The target is a PadR family transcriptional regulator from Krasilnikovia cinnamomea.

Target sequence: MHRVDTTQLLKGVLDLAVLAVLCEEDGYGYDILRRLRAAGLADVGDASVYGTLRRLFNAGYLTTYVVPSDEGPHRKYYALNPAGRAELQRGGKVWYGFASTMNDLLRERGTA

Starting nanobody, numbered sequentially like the target: EVQLVESGGGLVQAGGSLRLSCVASGITVSGHPMAWYRQPPGNERDWVATIPRRNTYYADSVKGRFTVSRDNAKNTLYLQMNSLEPEDTATYYCWDLRNKIWGQGTLVTVSS

Predicted structure:
Amino acid sequence: MHRVDTTQLLKGVLDLAVLAVLCEEDGYGYDILRRLRAAGLADVGDASVYGTLRRLFNAGYLTTYVVPSDEGPHRKYYALNPAGRAELQRGGKVWYGFASTMNDLLRERGTA
Amino acid sequence: EVQLVESGGGLVQAGGSLRLSCVASGITVSGHPMAWYRQPPGNERDWVATIPRRNTYYADSVKGRFTVSRDNAKNTLYLQMNSLEPEDTATYYCWDLRNKIWGQGTLVTVSS
Repeated sequence: MHRVDTTQLLKGVLDLAVLAVLCEEDGYGYDILRRLRAAGLADVGDASVYGTLRRLFNAGYLTTYVVPSDEGPHRKYYALNPAGRAELQRGGKVWYGFASTMNDLLRERGTA
Repeated sequence: EVQLVESGGGLVQAGGSLRLSCVASGITVSGHPMAWYRQPPGNERDWVATIPRRNTYYADSVKGRFTVSRDNAKNTLYLQMNSLEPEDTATYYCWDLRNKIWGQGTLVTVSS
């Protein structure tokens, strides 16, 4: 097992993080990456975000639309559909339960 | 049910200005991806501008002359049209990119 770092922790929660960002505002891939990094997930990369968007779209949680452009490529925006919003709520409850357990375990060892 | 009602069209001389309004019901315009299209007489609808949330995008033919905005308190999308040209003559439509709903249209005629 490698040392635990932010990159390993992120692997477990990136789907939820992307859903949370899109709940705030629709976005395109690079925009979502920028917003995740600004929120403090500095180690997240392009491939992880695009892979997550593809996974969430295939799971039926997202809709897309294209913003036309007269210069350069059109941008594909992602938005949560109702199923995506429900999944955010469900995943959020799972996360808070998990996080509460981990916080209690770590506090008991004086690592706070 | 989502409804979009455009207004503010009319007859204006070349070089003039108009502000179009699109009042929405059944959705909250804030953070909702909206667009303006126009249909010149005898032609297909052409894209004019898009506002996914805060960013704005324009067709080259209207850049610098047209500005899209929204007033969240009035649940209204605006299109400010300056330096109008006869080629801007068209019926202007509001478009909800997420729900894929058109407004009824408002006619703009620019005379030389």

All structures and changes in binding described here come from computation, not from measurement.

The first mutant carries Pro33→Gly in the nanobody's CDR1, and its predicted binding is weaker than that of the parent, the best design so far. The proline rests against the target's Tyr65, whereas the glycine mutant cannot be placed reliably on the target. Glycine removes a nonpolar ring and frees the backbone, and either could be costly.

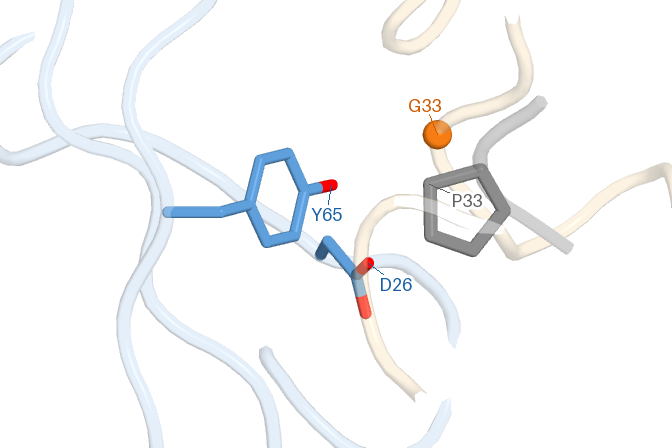
Pro33→Gly near target Asp26 and Tyr65, with the old side chain in gray, the new one in orange and target residues in blue. In every panel, a dashed line is a polar contact in that particular model; some don't hold up in repeat predictions, and the text doesn't count them.

Leu97→Ile, in CDR3, also underperforms in silico. The parent's leucine lies against target Tyr65, but isoleucine yields no dependable model of the complex. The two are equally large and similarly hydrophobic, so shape is the likely issue: isoleucine branches closer to the backbone.

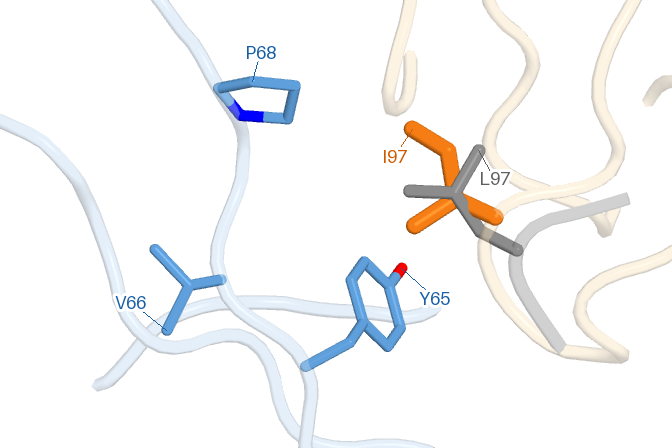
Leu97→Ile with target Tyr65, Val66 and Pro68.

Together, Arg53→Lys and Asn55→Gln in CDR2 leave predicted binding about the same. Arg53 lies against target Glu25, forms a salt bridge with it and hydrogen-bonds to the backbone of target Glu24, while Asn55 has no lasting contact. Lysine keeps the charge, but the mutant's placement is too uncertain to say whether the bridge survives. The parent stays.

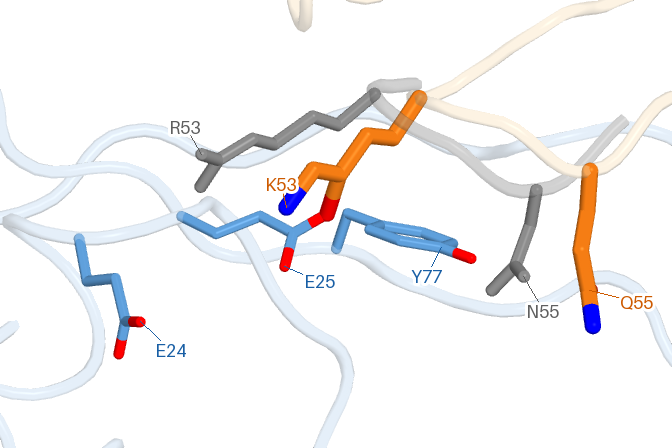
Arg53→Lys and Asn55→Gln with target Glu24, Glu25 and Tyr77.

With Tyr57→Phe in CDR2, the modelled interaction is essentially unchanged. Removing the hydroxyl ends a hydrogen bond to target Tyr77, while the ring still meets target Val67. That bond appears dispensable, though its removal brings no gain and the tyrosine is kept.

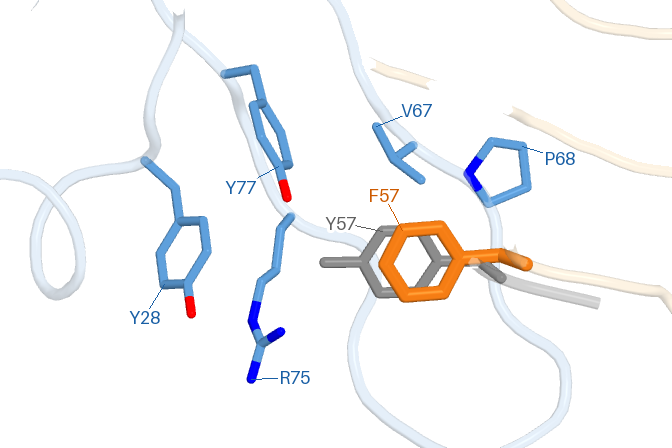
Tyr57→Phe among target Tyr28, Val67, Pro68, Arg75 and Tyr77.

Ala59→Pro, also in CDR2, performs on a par with the parent in silico. Either side chain only grazes target Asp70, and the neighbouring binder residue Asp60 stops packing against that aspartate. Neither contact seems to count for much.

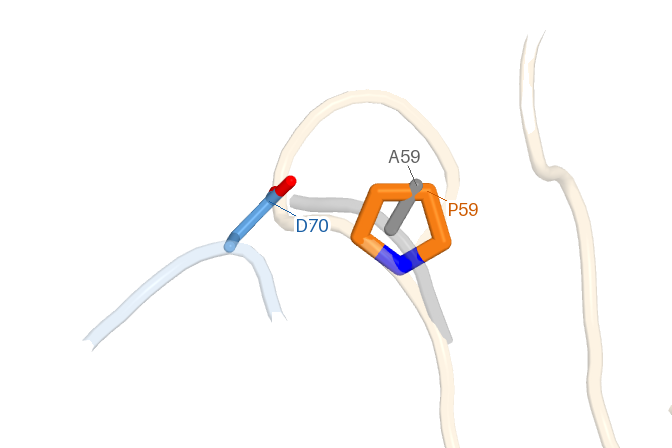
Ala59→Pro near target Asp70, with the old binder laid onto the new pose.

Arg53→Gln makes no appreciable difference to predicted binding. Neutral glutamine gives up the salt bridge to target Glu25 and the hydrogen bond to the Glu24 backbone, but lies against target Glu25 and Asp26. Binder Pro52 also gains a contact with target Val67. The new packing may offset the lost bonds, and a positive charge at position 53 looks optional.

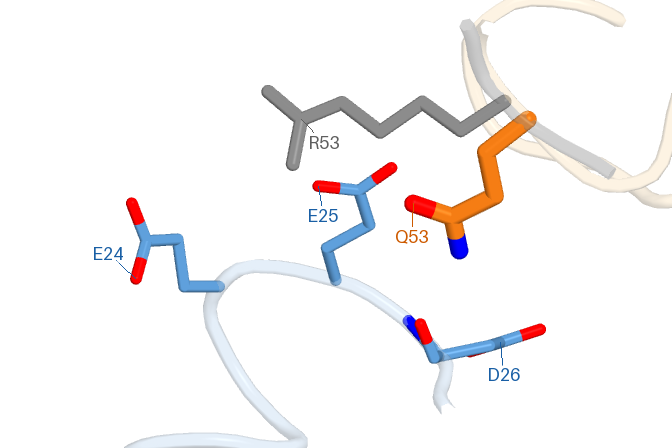
Arg53→Gln beside target Glu24, Glu25 and Asp26.

The mutant combining Pro33→Val with Arg53→Tyr is inferior by the score. It replaces both the proline on target Tyr65 and the arginine paired with target Glu25, and no trustworthy pose emerges. The earlier results at these positions make the proline the likelier cause, but neither substitution is tested alone.

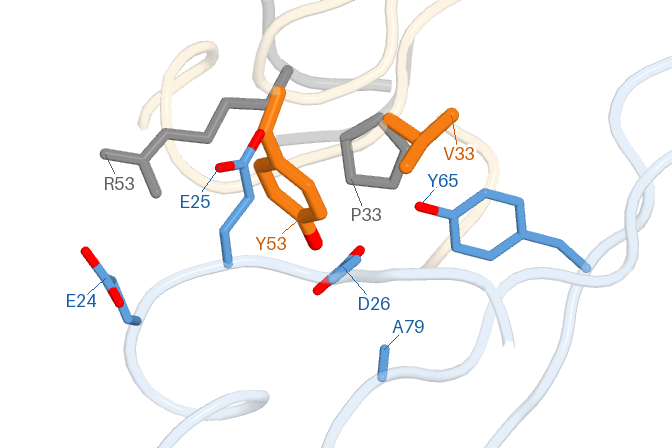
Pro33→Val and Arg53→Tyr laid onto the parent's pose, near target Glu24, Glu25, Asp26, Tyr65 and Ala79.

Tyr57→Met is predicted to diminish binding. The tyrosine contacts target Val67 and Tyr77, whereas the methionine mutant has no well-defined position on the target. Since phenylalanine is tolerated, the site probably favors a flat, rigid ring over a flexible hydrophobic chain.

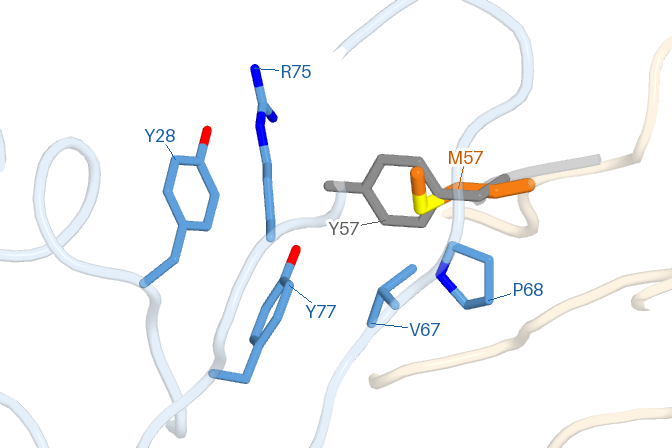
Tyr57→Met among target Tyr28, Val67, Pro68, Arg75 and Tyr77.

When Tyr58→Trp and Ala59→Ile are made together in CDR2, the modelled interaction gets weaker. Both original residues merely brush target Asp70, and the mutant's pose is unresolved. Added bulk could disturb this part of the binder, but such marginal contacts do not explain the loss or show which substitution causes it.

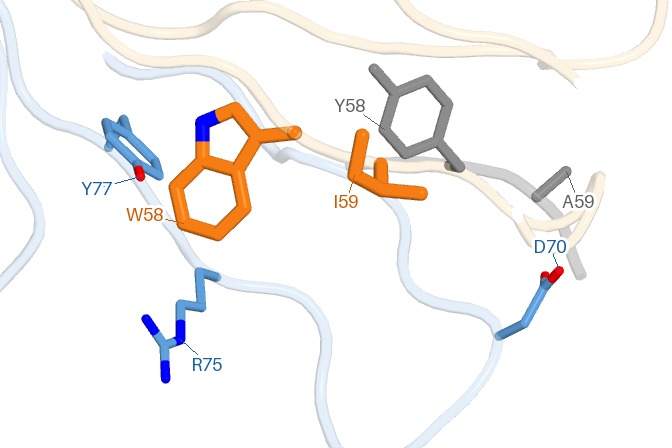
Tyr58→Trp and Ala59→Ile laid onto the parent's pose, near target Asp70, Arg75 and Tyr77.

For Arg54→Ile in CDR2, predicted binding is weaker. The arginine forms a salt bridge with target Glu25, and without it the model settles on no reliable arrangement. A branched hydrocarbon is plausibly a poor neighbour for this acidic loop, although its effect on the binder's own loop could also matter.

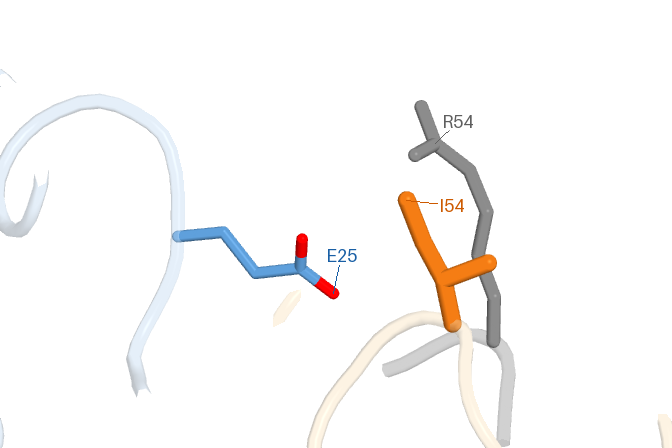
Arg54→Ile beside target Glu25.

Pro52→Glu, in CDR2, outperforms the parent in silico. Proline simply sits against target Tyr77; glutamate keeps that contact, hydrogen-bonds to the tyrosine and forms a salt bridge with target Arg75. The pose also shifts. Binder Pro33 now reaches target Val67 and Tyr77, and binder Thr50 trades its contact with Val67 for a hydrogen bond to the backbone of target Pro68. Meanwhile, binder Arg54 loses its bridge to Glu25, and binder Asp60 its backbone hydrogen bond to Asp70. The gain may therefore reflect the new seating as much as the new charge. This mutant becomes the parent.

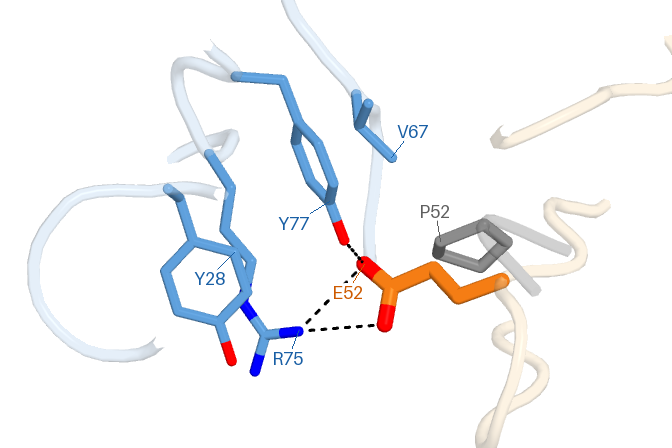
Pro52→Glu with target Tyr28, Val67, Arg75 and Tyr77, the old binder laid onto the new pose.

Against this new parent, Asn55→Lys leaves the modelled interaction much as it was. Where asparagine has no persistent partner, lysine forms a salt bridge with target Glu71, and binder Tyr58 gains a backbone hydrogen bond to target Asp70. Exposed charges already interact well with water, which may be why pairing them adds so little. The substitution is not kept.

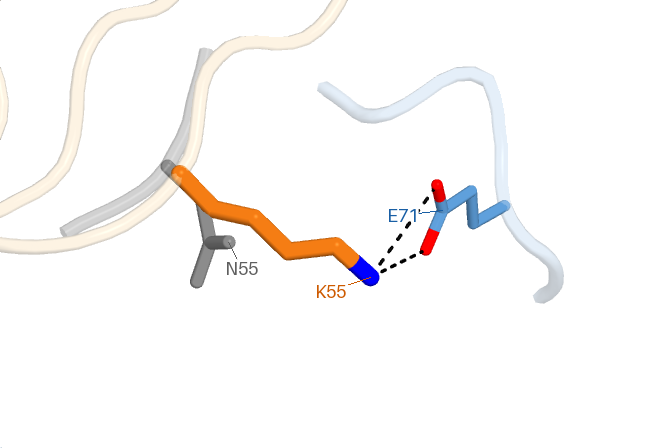
Asn55→Lys with target Glu71.

Tyr58→Gln is level with the parent by the score. Both residues make only glancing contact with target Asp70, and elsewhere binder Arg98 loses a hydrogen bond to the backbone of target Leu80. Unlike its neighbour at 57, position 58 appears not to need a ring.

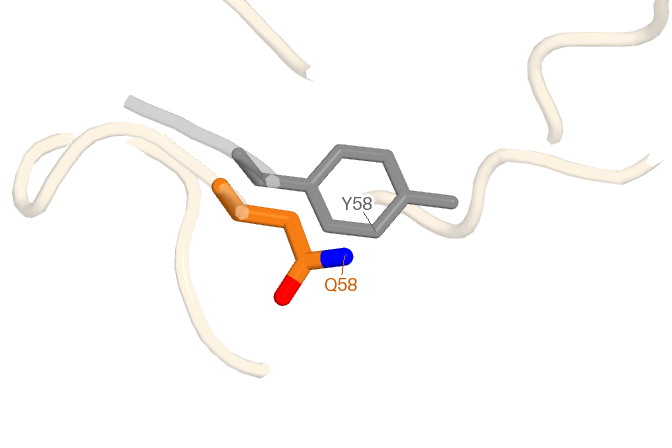
Tyr58→Gln, with no target residue near enough to be drawn.

With Pro33→Ala, the modelled interaction gets weaker. In this parent the proline touches target Tyr65, Val67 and Tyr77, while alanine leaves the complex poorly defined. A methyl group apparently cannot replace the ring's nonpolar surface or its hold on the backbone.

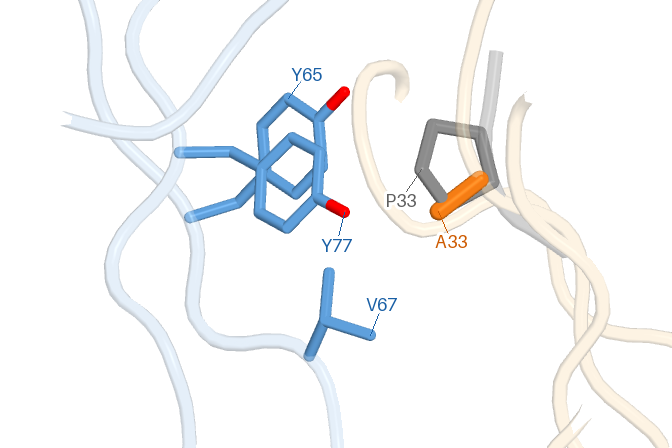
Pro33→Ala facing target Tyr65, Val67 and Tyr77.

The CDR1 pair Ser30→Glu and His32→Glu is predicted to boost binding. Ser30 has no stable contact, His32 only skims target Asp26 and Tyr65, and neither glutamate engages the target steadily. The changes lie elsewhere: binder Arg54 regains its bridge to Glu25, and binder Tyr57 gains contact with Val67. At the same time, binder Pro33 loses Val67 and Tyr77, and binder Glu52 loses its bridge to Arg75. These exchanges do not clearly explain the gain, and neither substitution can be credited alone. Both are carried forward in the new parent.

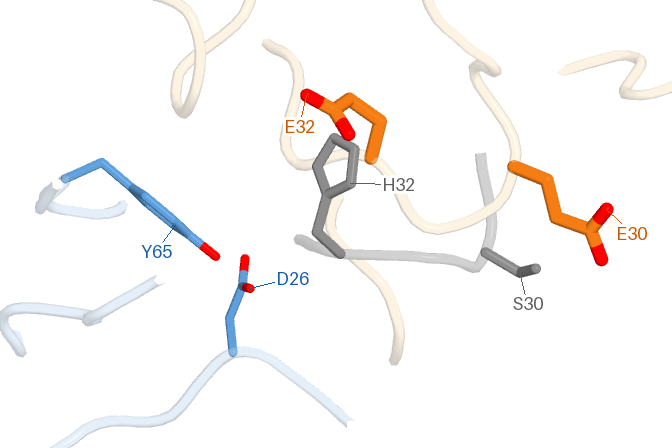
Ser30→Glu and His32→Glu near target Asp26 and Tyr65.

Leu97→Val underperforms this parent in silico. Valine meets the same target residues as leucine, namely Tyr65, Val67 and Pro68, though binder Tyr57 loses its contact with Val67. Touching the same partners need not mean fitting them equally well. Like isoleucine, valine branches next to the backbone, which suggests that leucine's more distant fork suits this surface better.

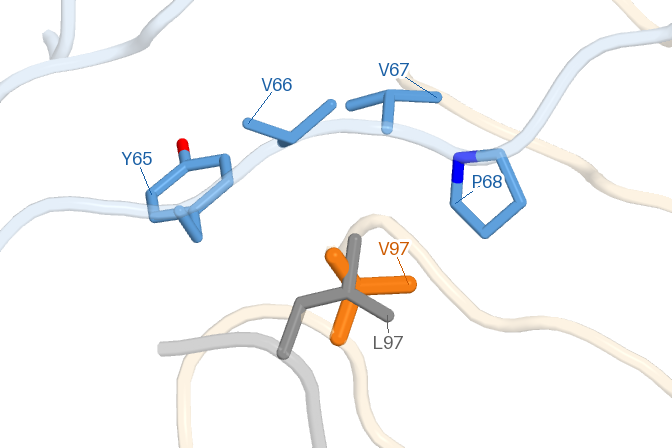
Leu97→Val against target Tyr65, Val66, Val67 and Pro68.

Predicted binding is far weaker with Pro33→Ser. The proline's ring on target Tyr65 gives way to a small polar side chain, and no credible pose is found. Together with glycine and alanine, this points to a need for proline's rigidity, its nonpolar ring, or both.

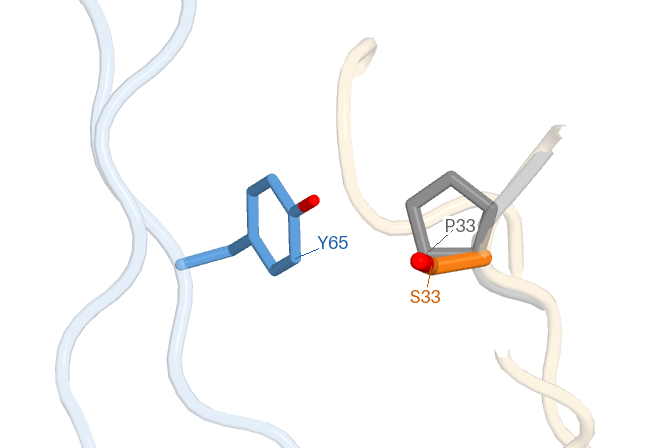
Pro33→Ser laid onto the parent's pose, beside target Tyr65.

The Glu52→Phe mutant is superior by the score. In the parent, the glutamate is by now only just in touch with target Tyr77, whereas phenylalanine packs against target Tyr65, Val67 and Tyr77. A large nonpolar ring probably covers this patch better than a carboxylate that has lost its partner. Binder Arg53 also gains a hydrogen bond to the backbone of target Asp26. Binder Arg54 again loses its bridge to Glu25, so that bridge alone is unlikely to explain the earlier result with isoleucine. Phe52 is carried forward.

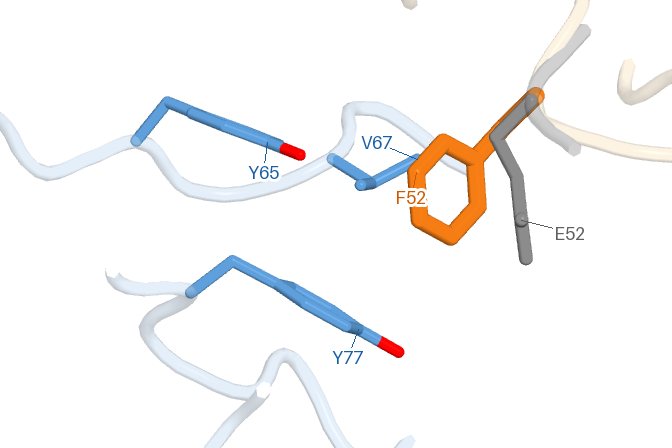
Glu52→Phe against target Tyr65, Val67 and Tyr77.

Tyr57→Phe, now made in the Phe52 parent, has no clear effect on predicted binding. The tyrosine here lies against target Ser69 and Glu71, and phenylalanine keeps both contacts while adding Val67. Once more the hydroxyl seems unimportant, and the parent is retained.

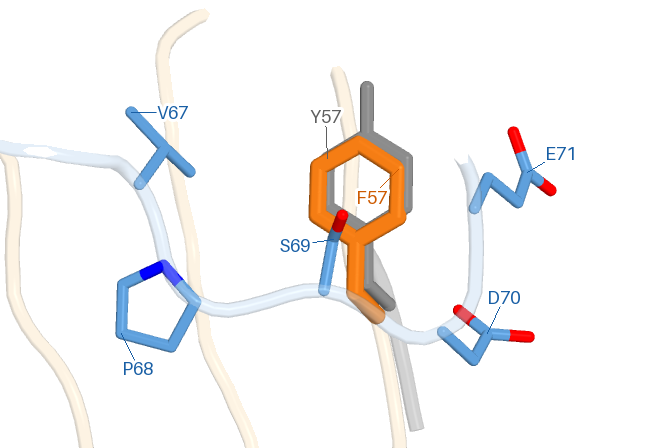
Tyr57→Phe alongside target Val67, Pro68, Ser69, Asp70 and Glu71.

The best design overall carries Ser30→Glu, His32→Glu and Pro52→Phe, the last reached by way of glutamate. Its predicted binding is far stronger than that of the starting nanobody, and its interface is modelled with confidence.

Final sequence: EVQLVESGGGLVQAGGSLRLSCVASGITVEGEPMAWYRQPPGNERDWVATIFRRNTYYADSVKGRFTVSRDNAKNTLYLQMNSLEPEDTATYYCWDLRNKIWGQGTLVTVSS

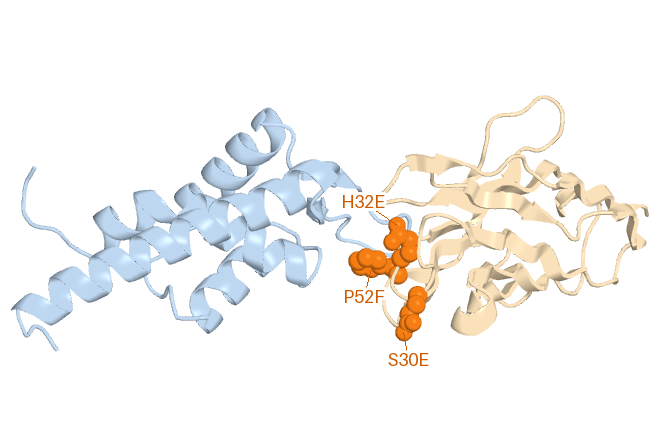
The whole final complex, with the target in pale blue, the binder in pale orange and the side chains that differ from the start as orange spheres.

For this target, the predictions favor a binder that covers the largely nonpolar patch of Tyr65, Val67, Pro68 and Tyr77 with well-fitting side chains. That means proline at binder position 33, leucine at 97 and, best of those tried, phenylalanine at 52. Along the target's loop from Pro68 to Glu71, they favor an aromatic ring at binder position 57, with or without a hydroxyl. Binder Trp47 and Thr50 also hold this loop in the model, though neither is varied.

The target's acidic residues are met by basic ones on the binder: Glu25 by Arg53, Asp26 by Arg98 and Asp70 by Lys63. Individual salt bridges are a poor guide, however, since glutamine serves about as well at 53 and an extra bridge from 55 adds no predicted benefit. The glutamates at binder positions 30 and 32 are favored as a pair, without steady contacts of their own. The predictions argue against replacing Pro33, and against isoleucine or valine at 97, methionine at 57, isoleucine at 54, and tryptophan at 58 combined with isoleucine at 59.